# Editing a minibinder against a HIT-like protein

A lysine on a short helix of the target, a HIT-like protein, brought a positive charge to the edge of a patch of isoleucines and a proline. An 88-residue minibinder met this site mainly through its first two helices.

Target sequence: MYNDNNIFAKILKGEIPCKKVYEDDYALSFHDINPKAPVHVLVVPKGKFTCFTDFALTSDKDFMEGYLKAIEKTADELGLNKDGYRIVFNNGKNGGQEVPHLHAHILGGKALAF

Starting binder: NVEEEIKEDLEMQKRLLKYYKREAKEAEEAYKKGGKKEAEEIVKELAEDVAYFHKRYPNKKDVQILHDAHHKVFGGGHHFHHFFKLLQ

Predicted structure:
């Protein structure tokens, strides 16, 4: 089910470059190449999780905590805590997920319409 | 600032081209060793990677690298030309 050669897997392996924001043992975050807001960053877990459902059902407590904290640390690194930001998980086809490796979108830098 | 953003974009394009060249070479080497299925998979993955970055980081060399690898592994002709139009 998990494709080891998806583009985010290649970024995690260091085979494809990215504009890094934050990295720890649980996650890597980097700028989206087609930003939909003044700040648009992706946070990918360092694990073989295809989507949010997969992560919720198969990850352990340490990974859940570590990934969630990496999302907050990414937002903090981007200076978004004062004015706020949105976290989005696009899950599956109807959610608009295009890469089958779990990623959170962080959107900020302006007021966001729904 | 704008000057720094332009430098970052050029550096990204350079790093992507280096990656594309490496992947194309790997496909060619796999093909020469008789690994046609392996070579085909590498070219398909390269095509996905080029398609992902091409809109943001367009470069004539990225499409040319893909075209040459596709030709060596799948053969030339109209199939790549139509594929290239879909990338744009």
């Amino acid at each position: 089910m998990y494709n080891d050669n998806n583009i985010f897997a290649k970024i995690l392996k260091g085979e494809i470059p990215c504009k890094k924001v934050y990295e720890d043992d649980y996650a890597l975050s980097f700028h989206d190449i087609n930003p939909k807001a003044p700040v648009h960053v992706l946070v990918v877990p360092k694990g073989k999780f295809t989507c949010f459902t997969d992560f919720a059902l198969t990850s352990d407590k340490d990974f859940m905590e570590g990934y969630l904290k990496a999302i907050e640390k990414t937002a903090d690194e981007l200076g978004l805590n004062k004015d706020g930001y949105r976290i989005v998980f696009n899950n599956g086809k109807n959610g608009g997920q295009e890469v089958p490796h779990l990623h959170a979108h962080i959107l900020g830098g302006k007021a966001l319409a729904f | 600032n704008v000057e720094e953003e332009i430098k970052e974009d050029l550096e990204m394009q350079k790093r992507l081209l280096k990656y594309y060249k490496r992947e194309a070479k790997e496909a060619e080497e796999a093909y020469k060793k008789g690994g046609k299925k392996e070579a085909e998979e590498i070219v398909k993955e390269l095509a996905e990677d080029v398609a992902y970055f091409h809109k943001r980081y367009p470069n004539k060399k990225d499409v040319q690298i893909l075209h040459d690898a596709h030709h060596k592994v799948f053969g030339g002709g109209h199939h790549f030309h139509h594929f290239f139009k879909l990338l744009q």

Every structure and binding outcome here was computed, and nothing was measured. Each variant was built on the best binder so far, called the working design, and compared with it.

## Y31→K

Binder Y31, in helix 1, had no lasting contact with the target. Predicted affinity following Y31→K was maintained, and the edit was not kept. The lysine found no partner either, although binder E8 gained a salt bridge to target K19.

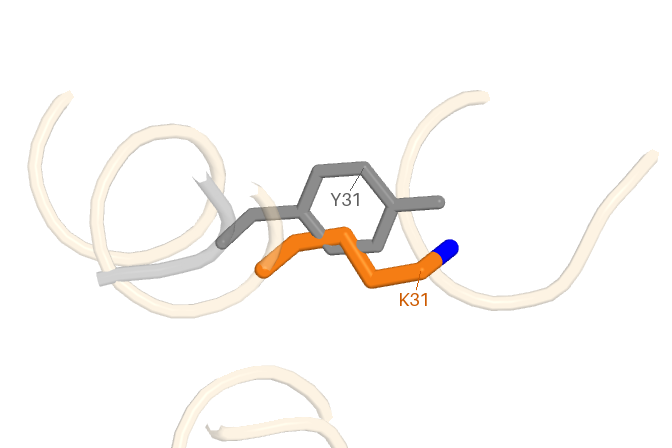
Y31→K, old side chain gray and new orange, with no target residue (blue in other close-ups) near enough to draw. Here and below, any dashes link polar atoms that lie close in one sampled model; the text follows the consensus of the predictions, so the two can differ.

## R15→Q + E45→N

Binder R15 in helix 1 rested on target P17, and E45 in helix 2 on target N5. With both edits, the modelled association seemed to improve, and this variant became the working design. Q15 stayed against P17, while N45 only grazed target N5 and K10. These contacts did not explain the gain, and neither edit was tested alone.

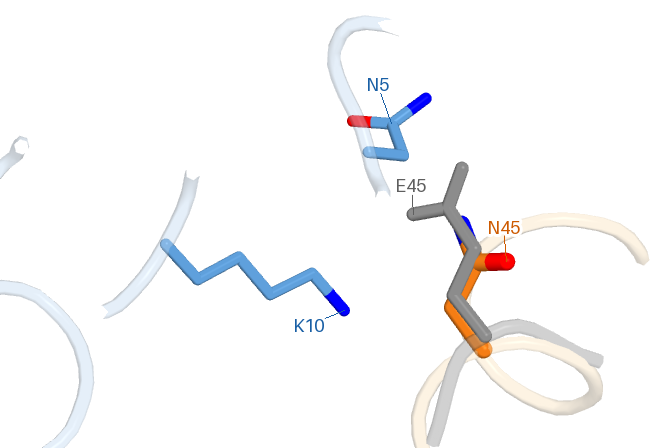
E45→N with target N5 and K10.

## A30→I

Binder A30, in helix 1, lay outside the interface. Where A30→I was made, computed affinity was preserved, and the working design stood. The larger side chain still made no steady contact.

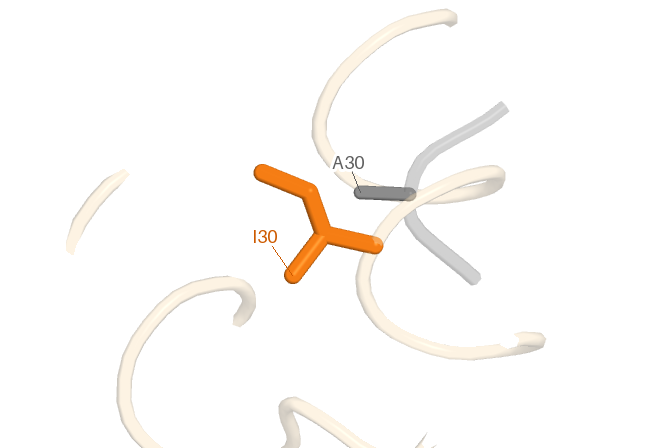
A30→I, with no target residue near enough to draw.

## L17→F + K44→E + R56→A

Binder L17 and K44 had no regular target partners, whereas R56, in helix 2, leaned on target I33 close to the positive K19. Predicted affinity following these edits increased, and all three were carried forward.

A56 still touched I33, F17 and E44 remained off the interface, and binder D49 now also nestled against target K10. Relief of charge repulsion was a plausible cause, though no variant isolated it.

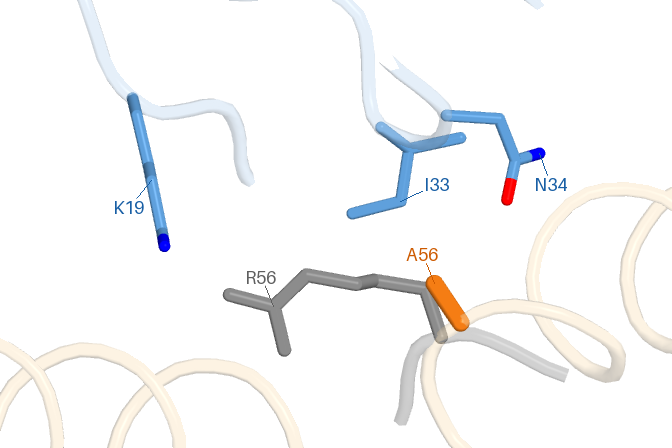
R56→A with target K19, I33 and N34.

## Y19→V + D49→S + A56→L

Binder Y19 hydrogen-bonded to target K10 and covered E15 and I16. Binder D49 formed a salt bridge with the same lysine, and A56 met target I33. With these edits, the modelled association seemed to deteriorate sharply, and they were discarded. The binder could not be placed reliably, so its new contacts were unknown and no single edit could be blamed.

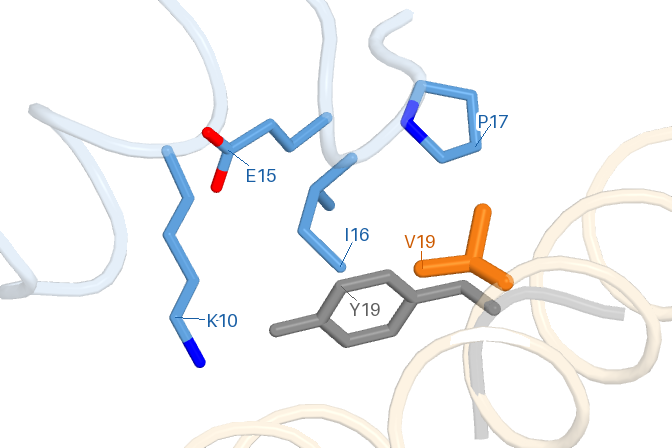
Y19→V with target K10, E15, I16 and P17.

## L16→K + Y19→F

In helix 1, binder L16 lay against target P17, and Y19 engaged target K10, E15 and I16. Where both were replaced, computed affinity fell steeply, and the variant was dropped.

K16 still reached P17, and F19 kept its neighbours but lacked the hydrogen bond. Binder Q15 gained a bond to the backbone of target G14, while binder F53 lost target I7. Putting a charge against the nonpolar proline may have been costly, but that could not be separated from losing the hydroxyl.

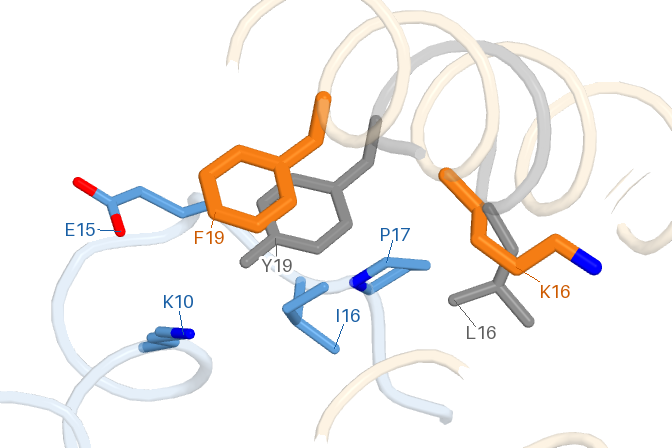
L16→K + Y19→F with target K10, E15, I16 and P17.

## A56→I

Binder A56 presented only a methyl group to target I33. Predicted affinity following A56→I decreased greatly, so alanine stayed. The isoleucine touched both I33 and N34 of the target, but its branched bulk probably fitted poorly. Touching more residues need not mean fitting better.

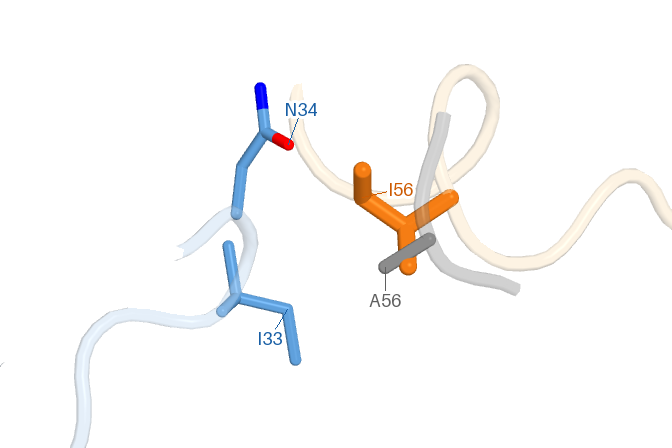
A56→I with target I33 and N34.

## E23→K

Binder E23, in helix 1, made no persistent target contact. With E23→K, the modelled association seemed to improve, and the edit joined the working design. K23 had no steady partner either, but binder N45 gained hydrogen bonds to target K10 and the backbone of N5. The benefit was presumably indirect.

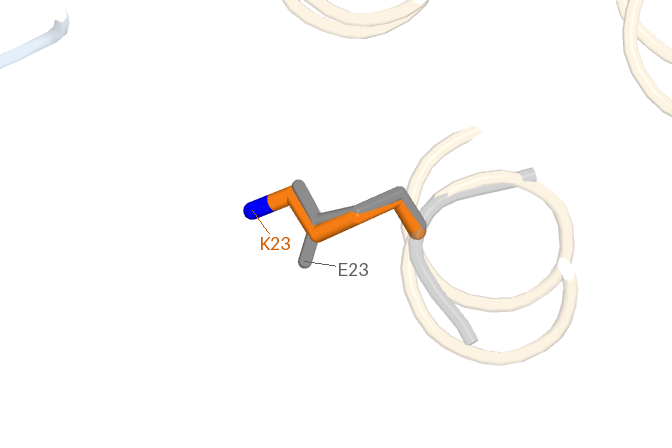
E23→K, with no target residue near enough to draw.

## F53→Y

Binder F53, in helix 2, sat among target I7, I16 and I33. Where F53→Y was made, computed affinity slipped, and phenylalanine was retained. Tyrosine touched the same three residues, and binder D49 picked up target I7. The added hydroxyl was probably unwelcome among side chains that cannot hydrogen-bond to it.

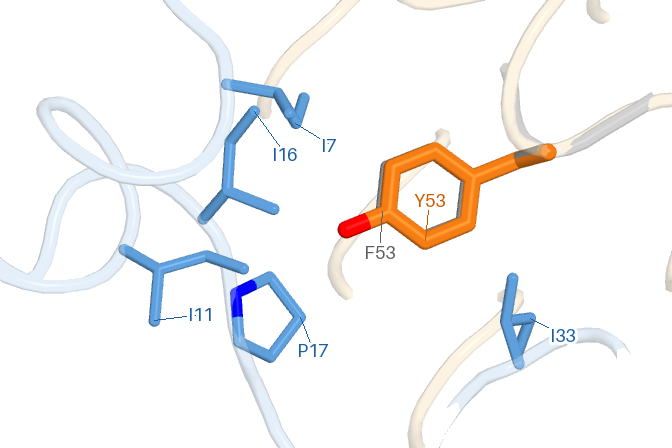
F53→Y with target I7, I11, I16, P17 and I33.

## K55→H + A56→E

Binder K55 lay along target N34, and A56 against target I33. Predicted affinity following the pair decreased, and neither edit was kept. H55 merely brushed N34, while E56 still met I33. Either the thinner contact or a carboxylate beside a hydrophobic residue could have been responsible.

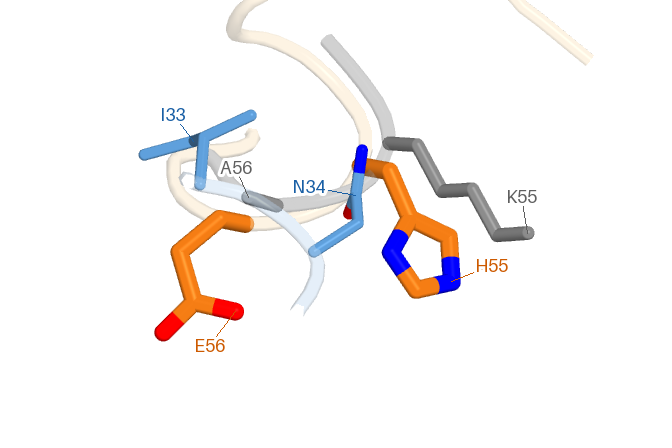
K55→H + A56→E with target I33 and N34.

## Y52→F + F53→L

Binder Y52 and F53 both pressed on target I7 and I33, and F53 also reached target I16. With these edits, the modelled association seemed to deteriorate severely, and the variant was set aside.

F52 kept both partners and added target V99, but L53 held only I7. Leucine seemed too small to span the patch, although the missing hydroxyl at position 52 may also have mattered.

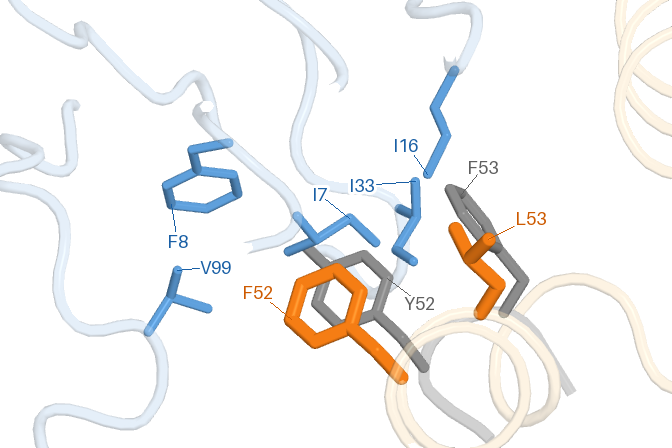
Y52→F + F53→L with target I7, F8, I16, I33 and V99.

## L16→I + A56→N + Y57→V

Binder L16 touched target P17, while A56 and the loop residue Y57 shared target I33. Where all three were changed, computed affinity plunged, and the working design stood. The new isoleucine and asparagine kept those partners, but V57 lost steady contact. Less cover for I33, or a larger polar group beside it, might have explained the drop.

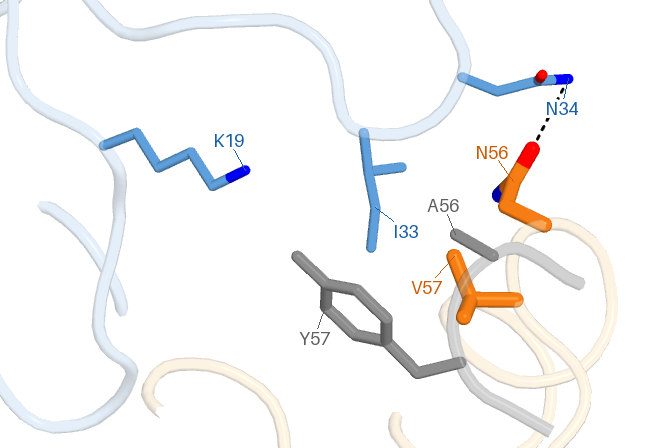
A56→N + Y57→V with target K19, I33 and N34.

## D49→E

Binder D49, in helix 2, lay against target K10 and paired with its charge. Predicted affinity following D49→E was maintained, and the edit was not adopted.

E49 preserved the salt bridge and reached target I16. However, binder N45 lost both hydrogen bonds, and binder K23 came near the like charge of K10. Gains and losses may have cancelled.

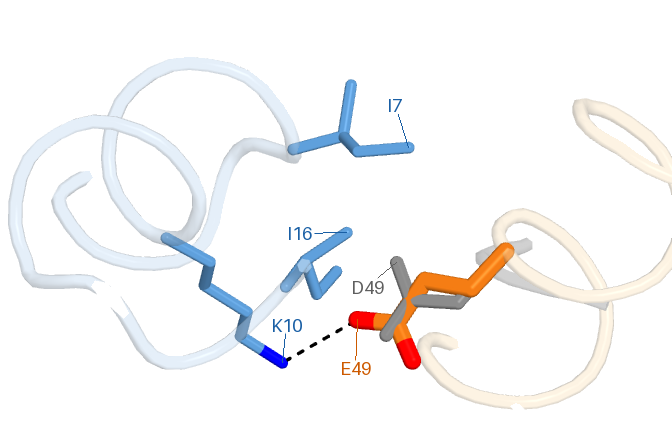
D49→E with target I7, K10 and I16.

## L16→W + Y19→L

Binder L16 rested on target P17, and Y19 spanned target K10, E15 and I16. With these edits, the modelled association seemed to deteriorate greatly, and both were rejected.

W16 spread across target I7, I16 and P17, whereas L19 retained only I16. Binder Y52 gained target F8, binder F53 lost I7, and binder K23 approached the positive K10. Tryptophan may have crowded the patch while leucine left its edge uncovered.

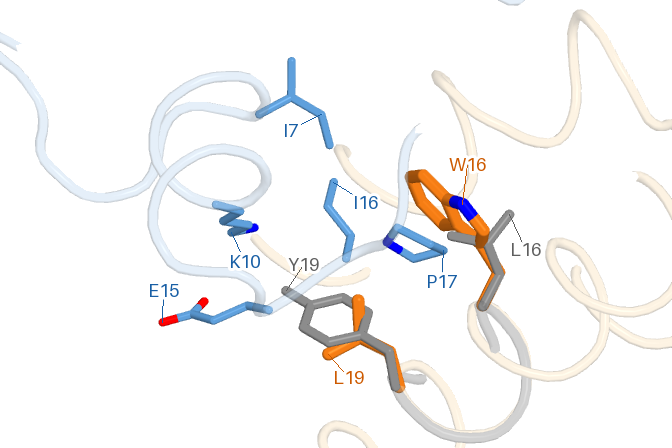
L16→W + Y19→L with target I7, K10, E15, I16 and P17.

## D49→V

Binder D49 still held its salt bridge to target K10. Where D49→V was made, computed affinity climbed, and this variant became the working design.

V49 fitted against target I7, K10 and I16. The salt bridge disappeared, as did the hydrogen bonds from binder Y19 and N45. Covering nonpolar surface apparently outweighed these polar links, which often contribute little when water competes for them.

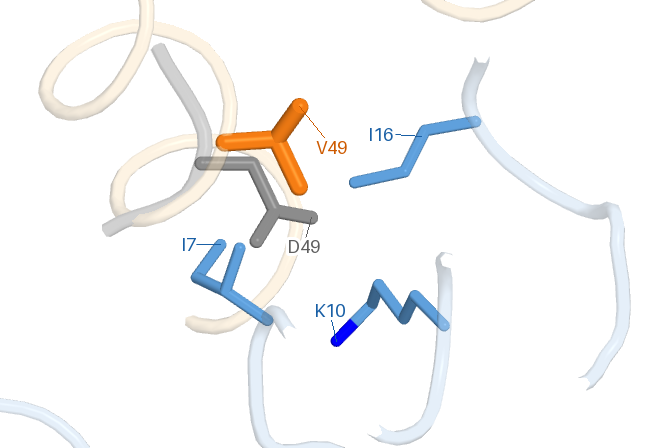
D49→V with target I7, K10 and I16.

## E8→Y + L16→E

In helix 1, binder E8 leaned on target K19, and L16 on target P17. Predicted affinity following these edits decreased, and they were not carried forward.

Y8 kept K19 and hydrogen-bonded to the backbone of target K20, but E16 scarcely reached P17. Binder F53 traded target I33 for P17. Losing leucine's hydrophobic contact was a likely cause, though the edits were not separated.

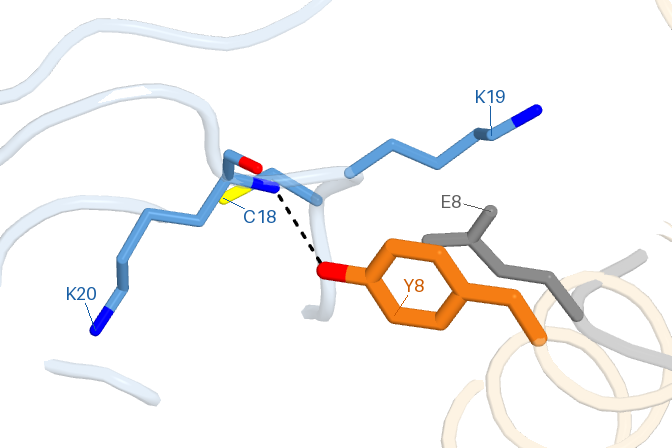
E8→Y with target C18, K19 and K20.

## A56→D

Binder A56 remained in contact with target I33. With A56→D, the modelled association seemed to deteriorate sharply, and alanine was kept. D56 left I33 and only skimmed target N34, while binder E8 and K55 lost their contacts with target K19 and N34, respectively. A short, charged side chain probably could not shed its water to settle against isoleucine.

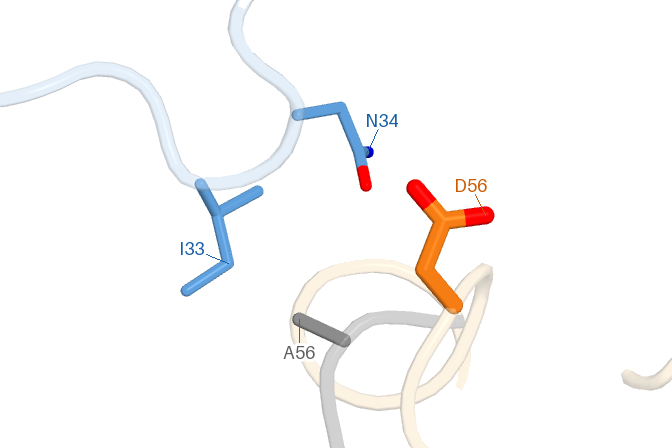
A56→D with target I33 and N34.

## The resulting design

The best design carried R15→Q + L17→F + E23→K + K44→E + E45→N + D49→V + R56→A. It was predicted to bind far better than the starting binder, and its interface was modelled with confidence.

Final binder: NVEEEIKEDLEMQKQLFKYYKRKAKEAEEAYKKGGKKEAEEIVENLAEVVAYFHKAYPNKKDVQILHDAHHKVFGGGHHFHHFFKLLQ

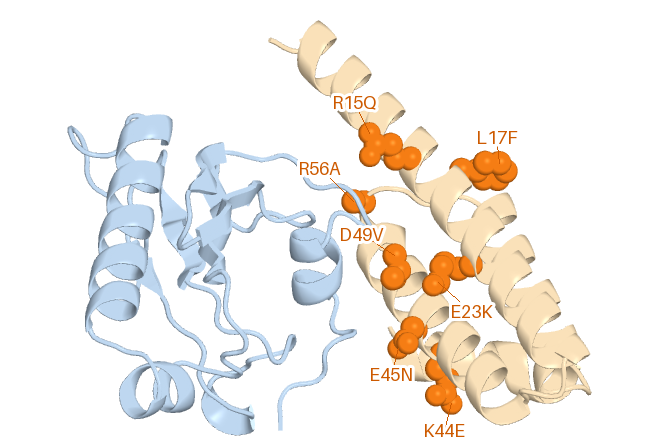
The final complex, with the target pale blue, the binder pale orange and side chains that differ from the start as orange spheres.

## What this target wants from a binder

The predictions favored hydrophobic cover for target I7, I16 and I33, supplied by binder V49, Y52, F53, A56 and Y57. Single edits gave the clearest lessons: valine was preferred to a salt-bridging acid at position 49, phenylalanine to tyrosine at 53, and small, neutral alanine to isoleucine or aspartate at 56. Lysine was also preferred to glutamate at 23, despite making no steady contact.

On helix 1, the predictions favored keeping L16 against target P17 and Y19 over target E15 and I16, although the evidence for these, as for Y52 and Y57, came only from combined edits. Binder D9 paired with target K19, and M12 lay across target P17, C18 and K19, but neither was varied.

The changes to avoid, by these predictions, were bulk or charge at binder position 56, added polarity at 53 and, less certainly, charge at 16 or loss of the aromatic rings at 19, 53 and 57.